The binder covered a mostly helical surface of the MSMEG_0570 family nitrogen starvation response protein. A tyrosine and a loop phenylalanine lay toward one end of this patch, which continued along a helix bearing a methionine among charged and polar side chains.

Target sequence: MPAMSFRIRWPDGQETDCYSPSLVIRDYVAVGGAYPVEVFMHSMRTALEIASERVRQKYGFACSRAMDQLATLEQLATDHADGDASRSADQGEDDGQRPGTVTVLAFGDAY

The starting design was a 63-residue minibinder with two helices: SEREYLIAFIEEQLRDVRQYLERNQRRLARTSSKRNIARWSGNIEGYQAAVAEYEARLAEVLQ

Folding the sequences together gives this model.
Amino acid sequence: MPAMSFRIRWPDGQETDCYSPSLVIRDYVAVGGAYPVEVFMHSMRTALEIASERVRQKYGFACSRAMDQLATLEQLATDHADGDASRSADQGEDDGQRPGTVTVLAFGDAY
Amino acid sequence: SEREYLIAFIEEQLRDVRQYLERNQRRLARTSSKRNIARWSGNIEGYQAAVAEYEARLAEVLQ
């Protein structure tokens, strides 16, 4: 199963290039899809675990890039989950913000 | 050969995870946030376990 990349945009506008060791990400999200951060993170945990399990079945150990990708997404979700730029975390207010979503911008070529 | 591909793949995993480990160690050294200390310490623990696993697997394959 080939690896792939995909690009997302966090609620605060930051974009992230992501990696998966399999195409299974496409079963959970679609280009142009916008998902609440919690829903997106649940999908990522599930999909990257499946992808890493495929590597483990083939080679006998988990995929280090999948481990790092998930750890990175967990950190970014915490840092960028609010619907405003990161400056809203500095303000410490909820001034009518709408729920934050992650937008899937593109799937990269398989490799 | 499959053996050569496996060795190269394990070495790639080791290179990557050692880089991730260093990055998290630097982040940990620069923070006073209790949340980030817990996060990056947890990442470091996981990456250290992965290094040990990859090194053991590589030694087994290389004989």

All structures, and all verdicts on whether binding rose, fell or held steady, were computed rather than measured. Each mutant was made from the running best, initially the starting design, and compared with it.

## Mutant 1: I10W

I10W, in the binder's first helix, left predicted binding about unchanged and was not kept. Neither the starting design nor this mutant could be placed reliably on the target, so their contacts could not be compared.

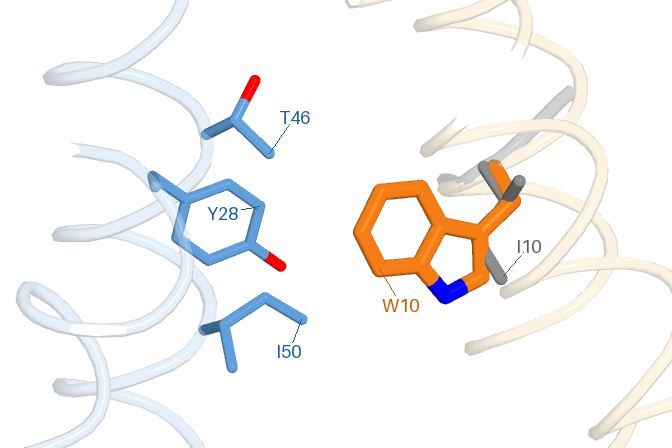
I10W in overlay near target Tyr28, Thr46 and Ile50, with the old side chain gray, the new one orange and target residues blue. Dashes in these pictures mark polar contacts in a single prediction; the text goes by what most predictions agree on, which may be fewer bonds.

## Mutant 2: L6S/Q13R/Y54V

L6S/Q13R/Y54V ranked worse. It removed hydrophobic bulk from both binder helices and added a positive charge, but with the docking still uncertain, no contact explained the decline.

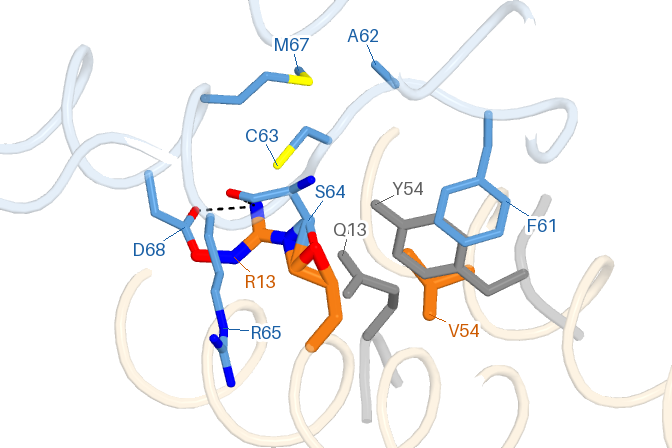
Q13R and Y54V, with target residues including Phe61, Ser64 and Met67.

## Mutant 3: E11K/Q13H/W40Y

The predicted effect of E11K/Q13H/W40Y was negative. A charge reversal, a new histidine and a smaller aromatic ring arrived together, and no dependable complex emerged to help separate their effects.

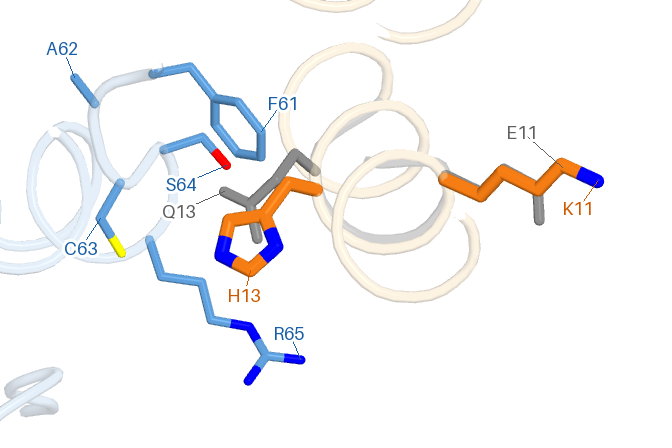
Q13H and E11K, with target Phe61 through Arg65.

## Mutant 4: D16L

D16L ranked lower. Trading an acid for a hydrophobic side chain on the binder's first helix left the binding mode unresolved.

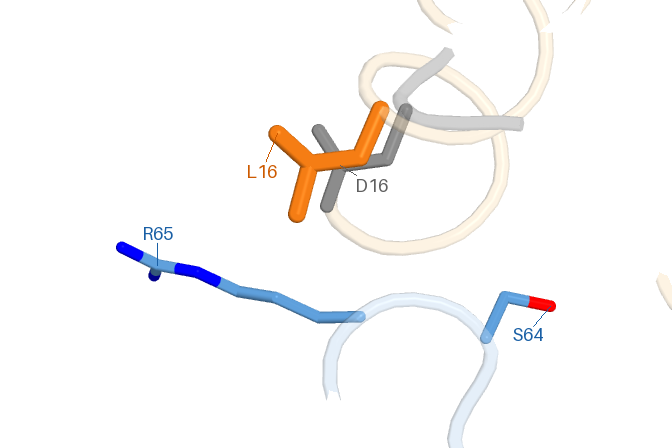
D16L near target Ser64 and Arg65.

## Mutant 5: L6H/N43H/R57I

With L6H/N43H/R57I, predicted binding was reduced. The binder gained a histidine on each helix and lost a positive charge, again without a trustworthy interface to interpret.

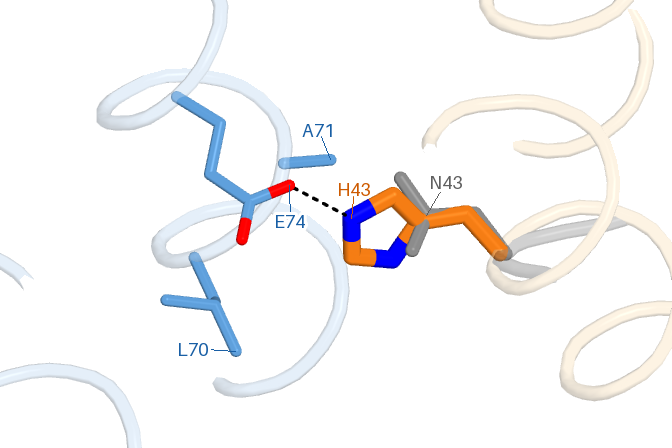
N43H in overlay near target Leu70, Ala71 and Glu74.

## Mutant 6: A50G

A50G was predicted to be harmful. Glycine lacks alanine's methyl group and may have loosened the binder's second helix, though neither version docked clearly enough to reveal a cause.

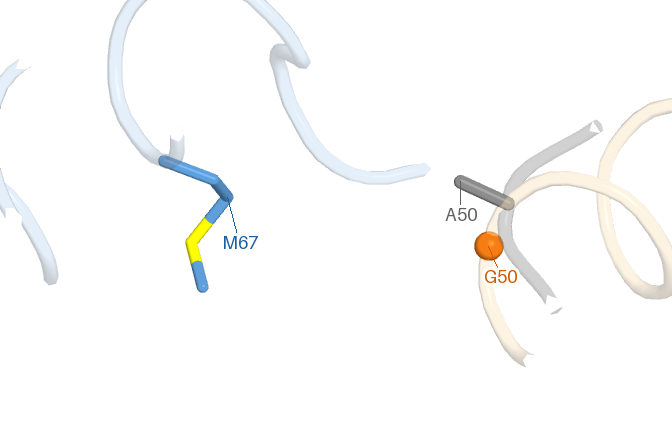
A50G beside target Met67.

## Mutant 7: Y20W

Y20W ranked below the running best. A bulkier indole replaced a phenol on the binder's first helix, and the placement on the target stayed ambiguous.

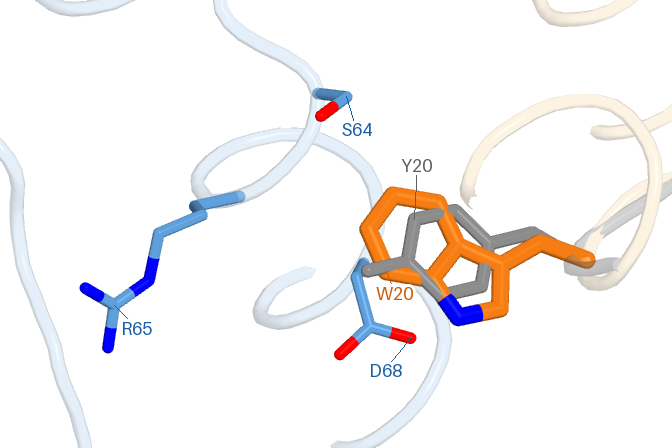
Y20W in overlay near target Ser64, Arg65 and Asp68.

## Mutant 8: F9W

F9W reduced predicted binding. Enlarging this first-helix ring produced no reliable contacts, and the starting design remained the running best.

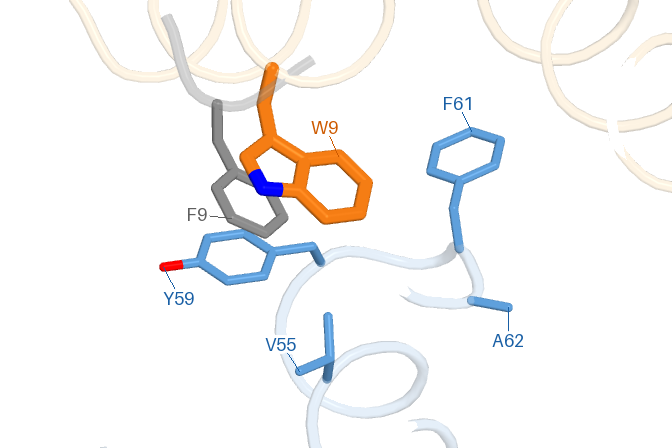
F9W with target Val55, Tyr59, Phe61 and Ala62.

## Mutant 9: Y47F

Y47F ranked better and became the running best. The binder now took up a well-defined position, with Phe47 on its second helix resting against target Met67 and Asp68.

Only a hydroxyl had been removed. A plain ring plausibly suited the nonpolar methionine better, since a hydroxyl must shed water to enter an interface. With no reliable starting complex for comparison, that remained an inference.

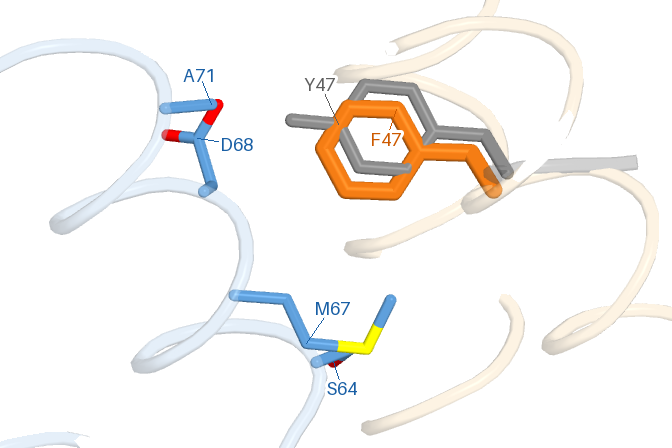
Y47F with target Ser64, Met67, Asp68 and Ala71.

## Mutant 10: V17A/W40Y/Y54I

V17A/W40Y/Y54I greatly improved predicted binding, and all three replacements were carried forward with Y47F. Binder Trp40 had leaned against target Gln75, whereas Tyr40 hydrogen-bonded to it, a good match for a polar amide. Next door, binder Arg39 gained a hydrogen bond to the backbone of target Glu74.

Meanwhile, contact with target Ser64 thinned. Binder Val17 had packed against it, but Ala17 only grazed it, and binder Gln13 lost its hydrogen bonds there. Binder Tyr54 had touched target Phe61 and Ser64 and hydrogen-bonded to the backbone of Ala62 and Ser64; Ile54 kept just the nonpolar contact with Phe61.

The smaller side chains may have let the binder settle more favorably despite the lost hydrogen bonds. No single replacement could be credited, and W40Y had also appeared, in different company, in the lower-ranked third mutant.

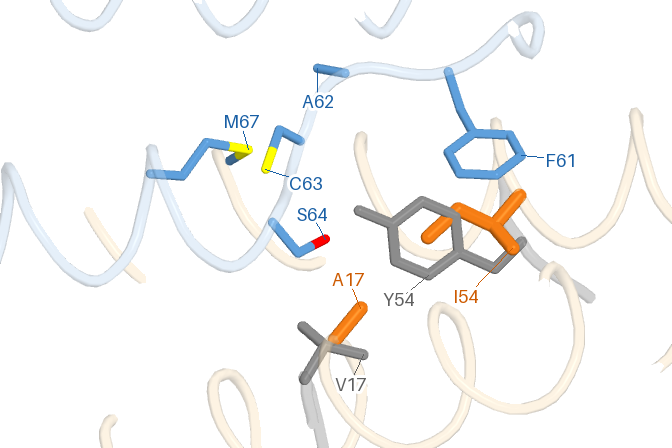
Y54I and V17A, with target residues including Phe61, Ala62 and Ser64.

## Mutant 11: F9L/R23F/R39H

F9L/R23F/R39H ranked far worse, and the docking became uncertain. Binder Phe9 had lain against target Tyr59 and Phe61, and binder Arg23 had formed a salt bridge with target Asp68. Binder Arg39 had run along target Gln75 while hydrogen-bonding to Thr78 and the Glu74 backbone. Losing the ring at 9, the charge at 23 or the reach at 39 could each have contributed.

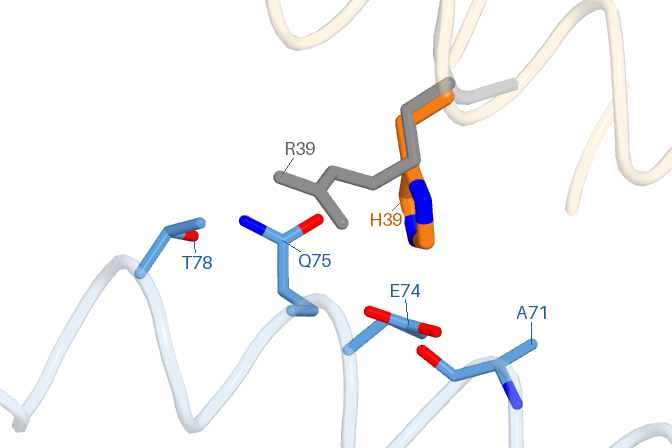
R39H in overlay near target Ala71, Glu74, Gln75 and Thr78.

## Mutant 12: V51I

V51I was predicted to be harmless, ranking about the same, and was not adopted. Neither side chain at this second-helix position made lasting contact with the target, which probably explained why the extra carbon mattered so little.

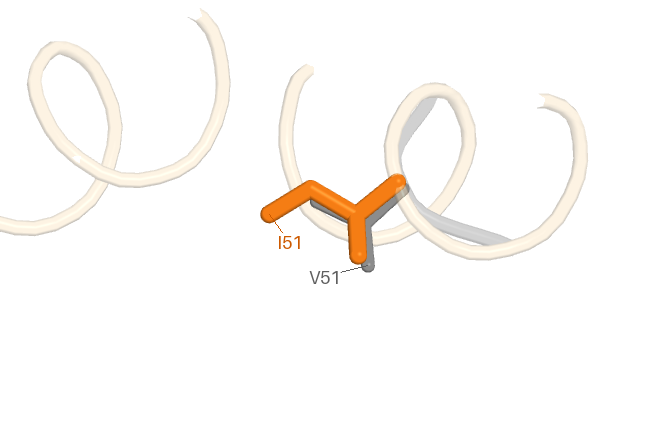
V51I, with no target residue near enough to draw.

## Mutant 13: F9D/I10V/E53R

Predicted binding fell sharply with F9D/I10V/E53R, and no clear binding mode survived. Binder Phe9, Ile10 and Glu53 had all touched target Phe61, and Glu53 had also made a salt bridge with target Arg56 and a hydrogen bond to the Ala62 backbone. An acid facing aromatic rings and an arginine facing another arginine were both likely liabilities, though neither was tested alone.

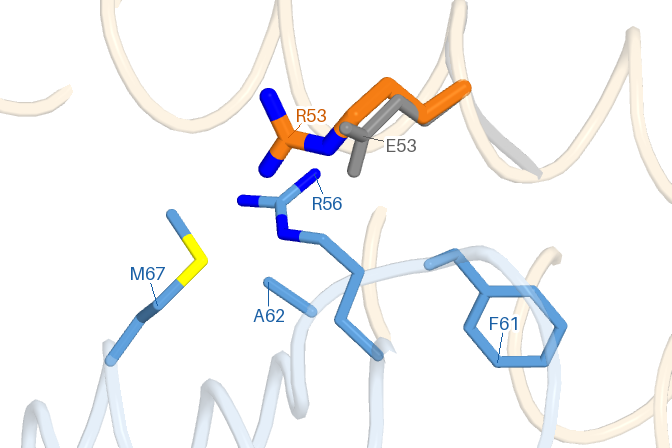
E53R in overlay near target Arg56, Phe61, Ala62 and Met67.

## Mutant 14: F9M

F9M had a strongly negative predicted effect. Whereas binder Phe9 had met target Tyr59 and Phe61, the mutant docked differently, with Met9 against target Glu49, Ile50 and Glu53. Methionine is hydrophobic but flexible, so this site seemed to need a flat ring. Tryptophan's lower rank in the starting design suggested that ring size mattered too.

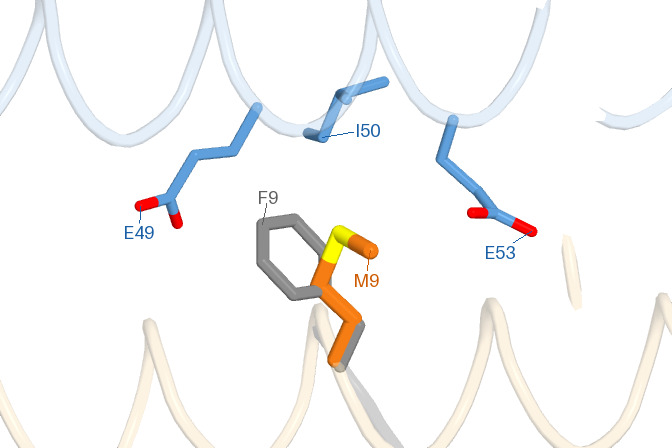
F9M in overlay near target Glu49, Ile50 and Glu53.

## Mutant 15: Y20A/F47Q/E53Q

Y20A/F47Q/E53Q ranked far lower and could not be positioned with confidence. Binder Tyr20 had covered target Ser64, Arg65 and Asp68, and binder Phe47 had covered Met67 and Asp68. Both rings disappeared, along with the charge that paired binder Glu53 with target Arg56, so the cost may have come from packing, electrostatics or both.

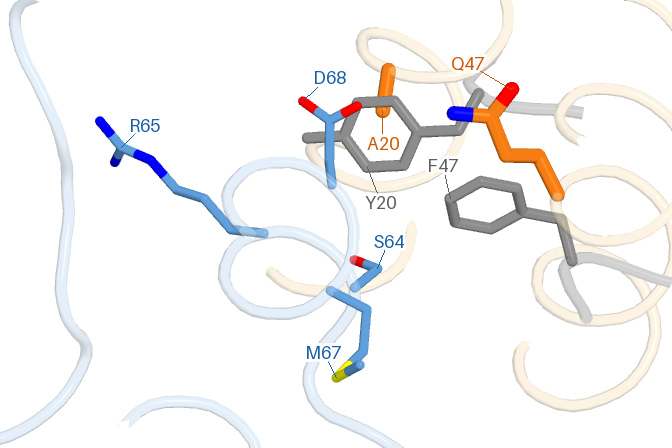
Y20A and F47Q, with target Ser64, Arg65, Met67 and Asp68.

## Mutant 16: Q13E/E53Q/I54R

Q13E/E53Q/I54R was predicted to be very harmful, leaving no dependable interface. All three original binder residues had bordered target Phe61. New charges beside that nonpolar ring were probably unfavorable, and neutral Gln53 could not preserve the salt bridge to target Arg56.

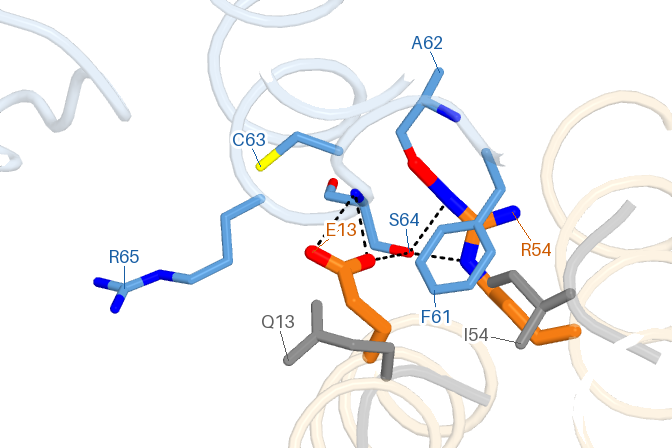
Q13E and I54R, with target Phe61 through Arg65.

## Mutant 17: F47Y

F47Y, which restored the original tyrosine, ranked far worse. Like Phe47, binder Tyr47 sat against target Met67 and Asp68, and it added a hydrogen bond to the Asp68 backbone. However, binder Arg39 lost its bond to the backbone of target Glu74. Accommodating the hydroxyl may have cost more than its new bond repaid, consistent with the earlier gain from removing it.

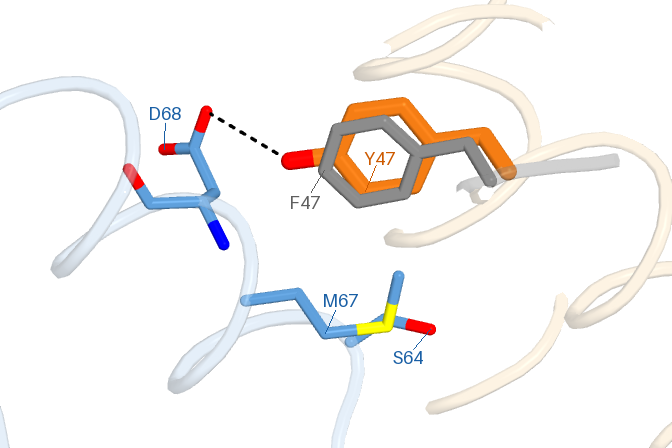
F47Y with target Ser64, Met67 and Asp68.

## The overall best and what the target wants

The overall best was mutant 10, which carried V17A/W40Y/Y47F/Y54I relative to the start, ranked far above it and had a confidently predicted interface.

Final sequence: SEREYLIAFIEEQLRDARQYLERNQRRLARTSSKRNIARYSGNIEGFQAAVAEIEARLAEVLQ

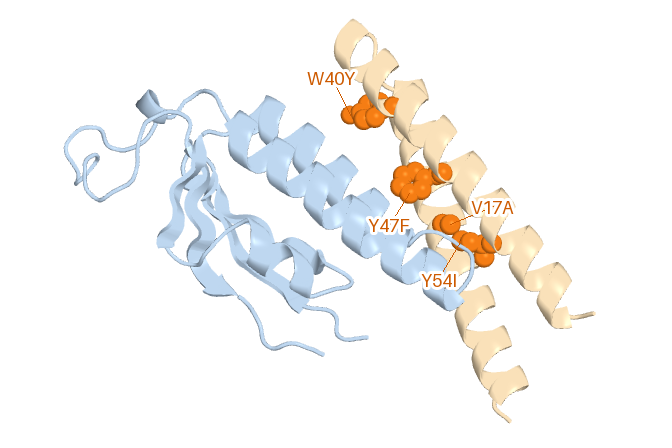
The final complex, with the target pale blue, the binder pale orange and side chains that differ from the start as orange spheres.

The predictions favored a largely nonpolar cradle for target Phe61, built from binder Phe9, Ile10 and Ile54 and edged by Gln13, Glu53 and Arg57. Binder Leu6 and Phe9 covered target Tyr59, whose backbone hydrogen-bonded to binder Arg57. Farther along, binder Phe47 and Ala50 met target Met67, while binder Tyr20 spanned target Ser64, Arg65 and Asp68. The clearest preferences, each isolated by single replacements, were for phenylalanine at binder positions 9 and 47.

Around this core, the favored design supplied complementary polar groups: an acid at 53 for target Arg56, a base at 23 for target Asp68, and hydrogen-bonding Arg39 and Tyr40 for the target's Glu74, Gln75 and Thr78 patch. These choices, like binder Ala17 and Ile54, were less certain because they were only tested in combinations.

The predictions argued against methionine or tryptophan at binder position 9, tyrosine at 47 and, more tentatively, new charges around target Phe61 or broken salt bridges. Overall, they favored well-matched packing over simply adding hydrogen bonds.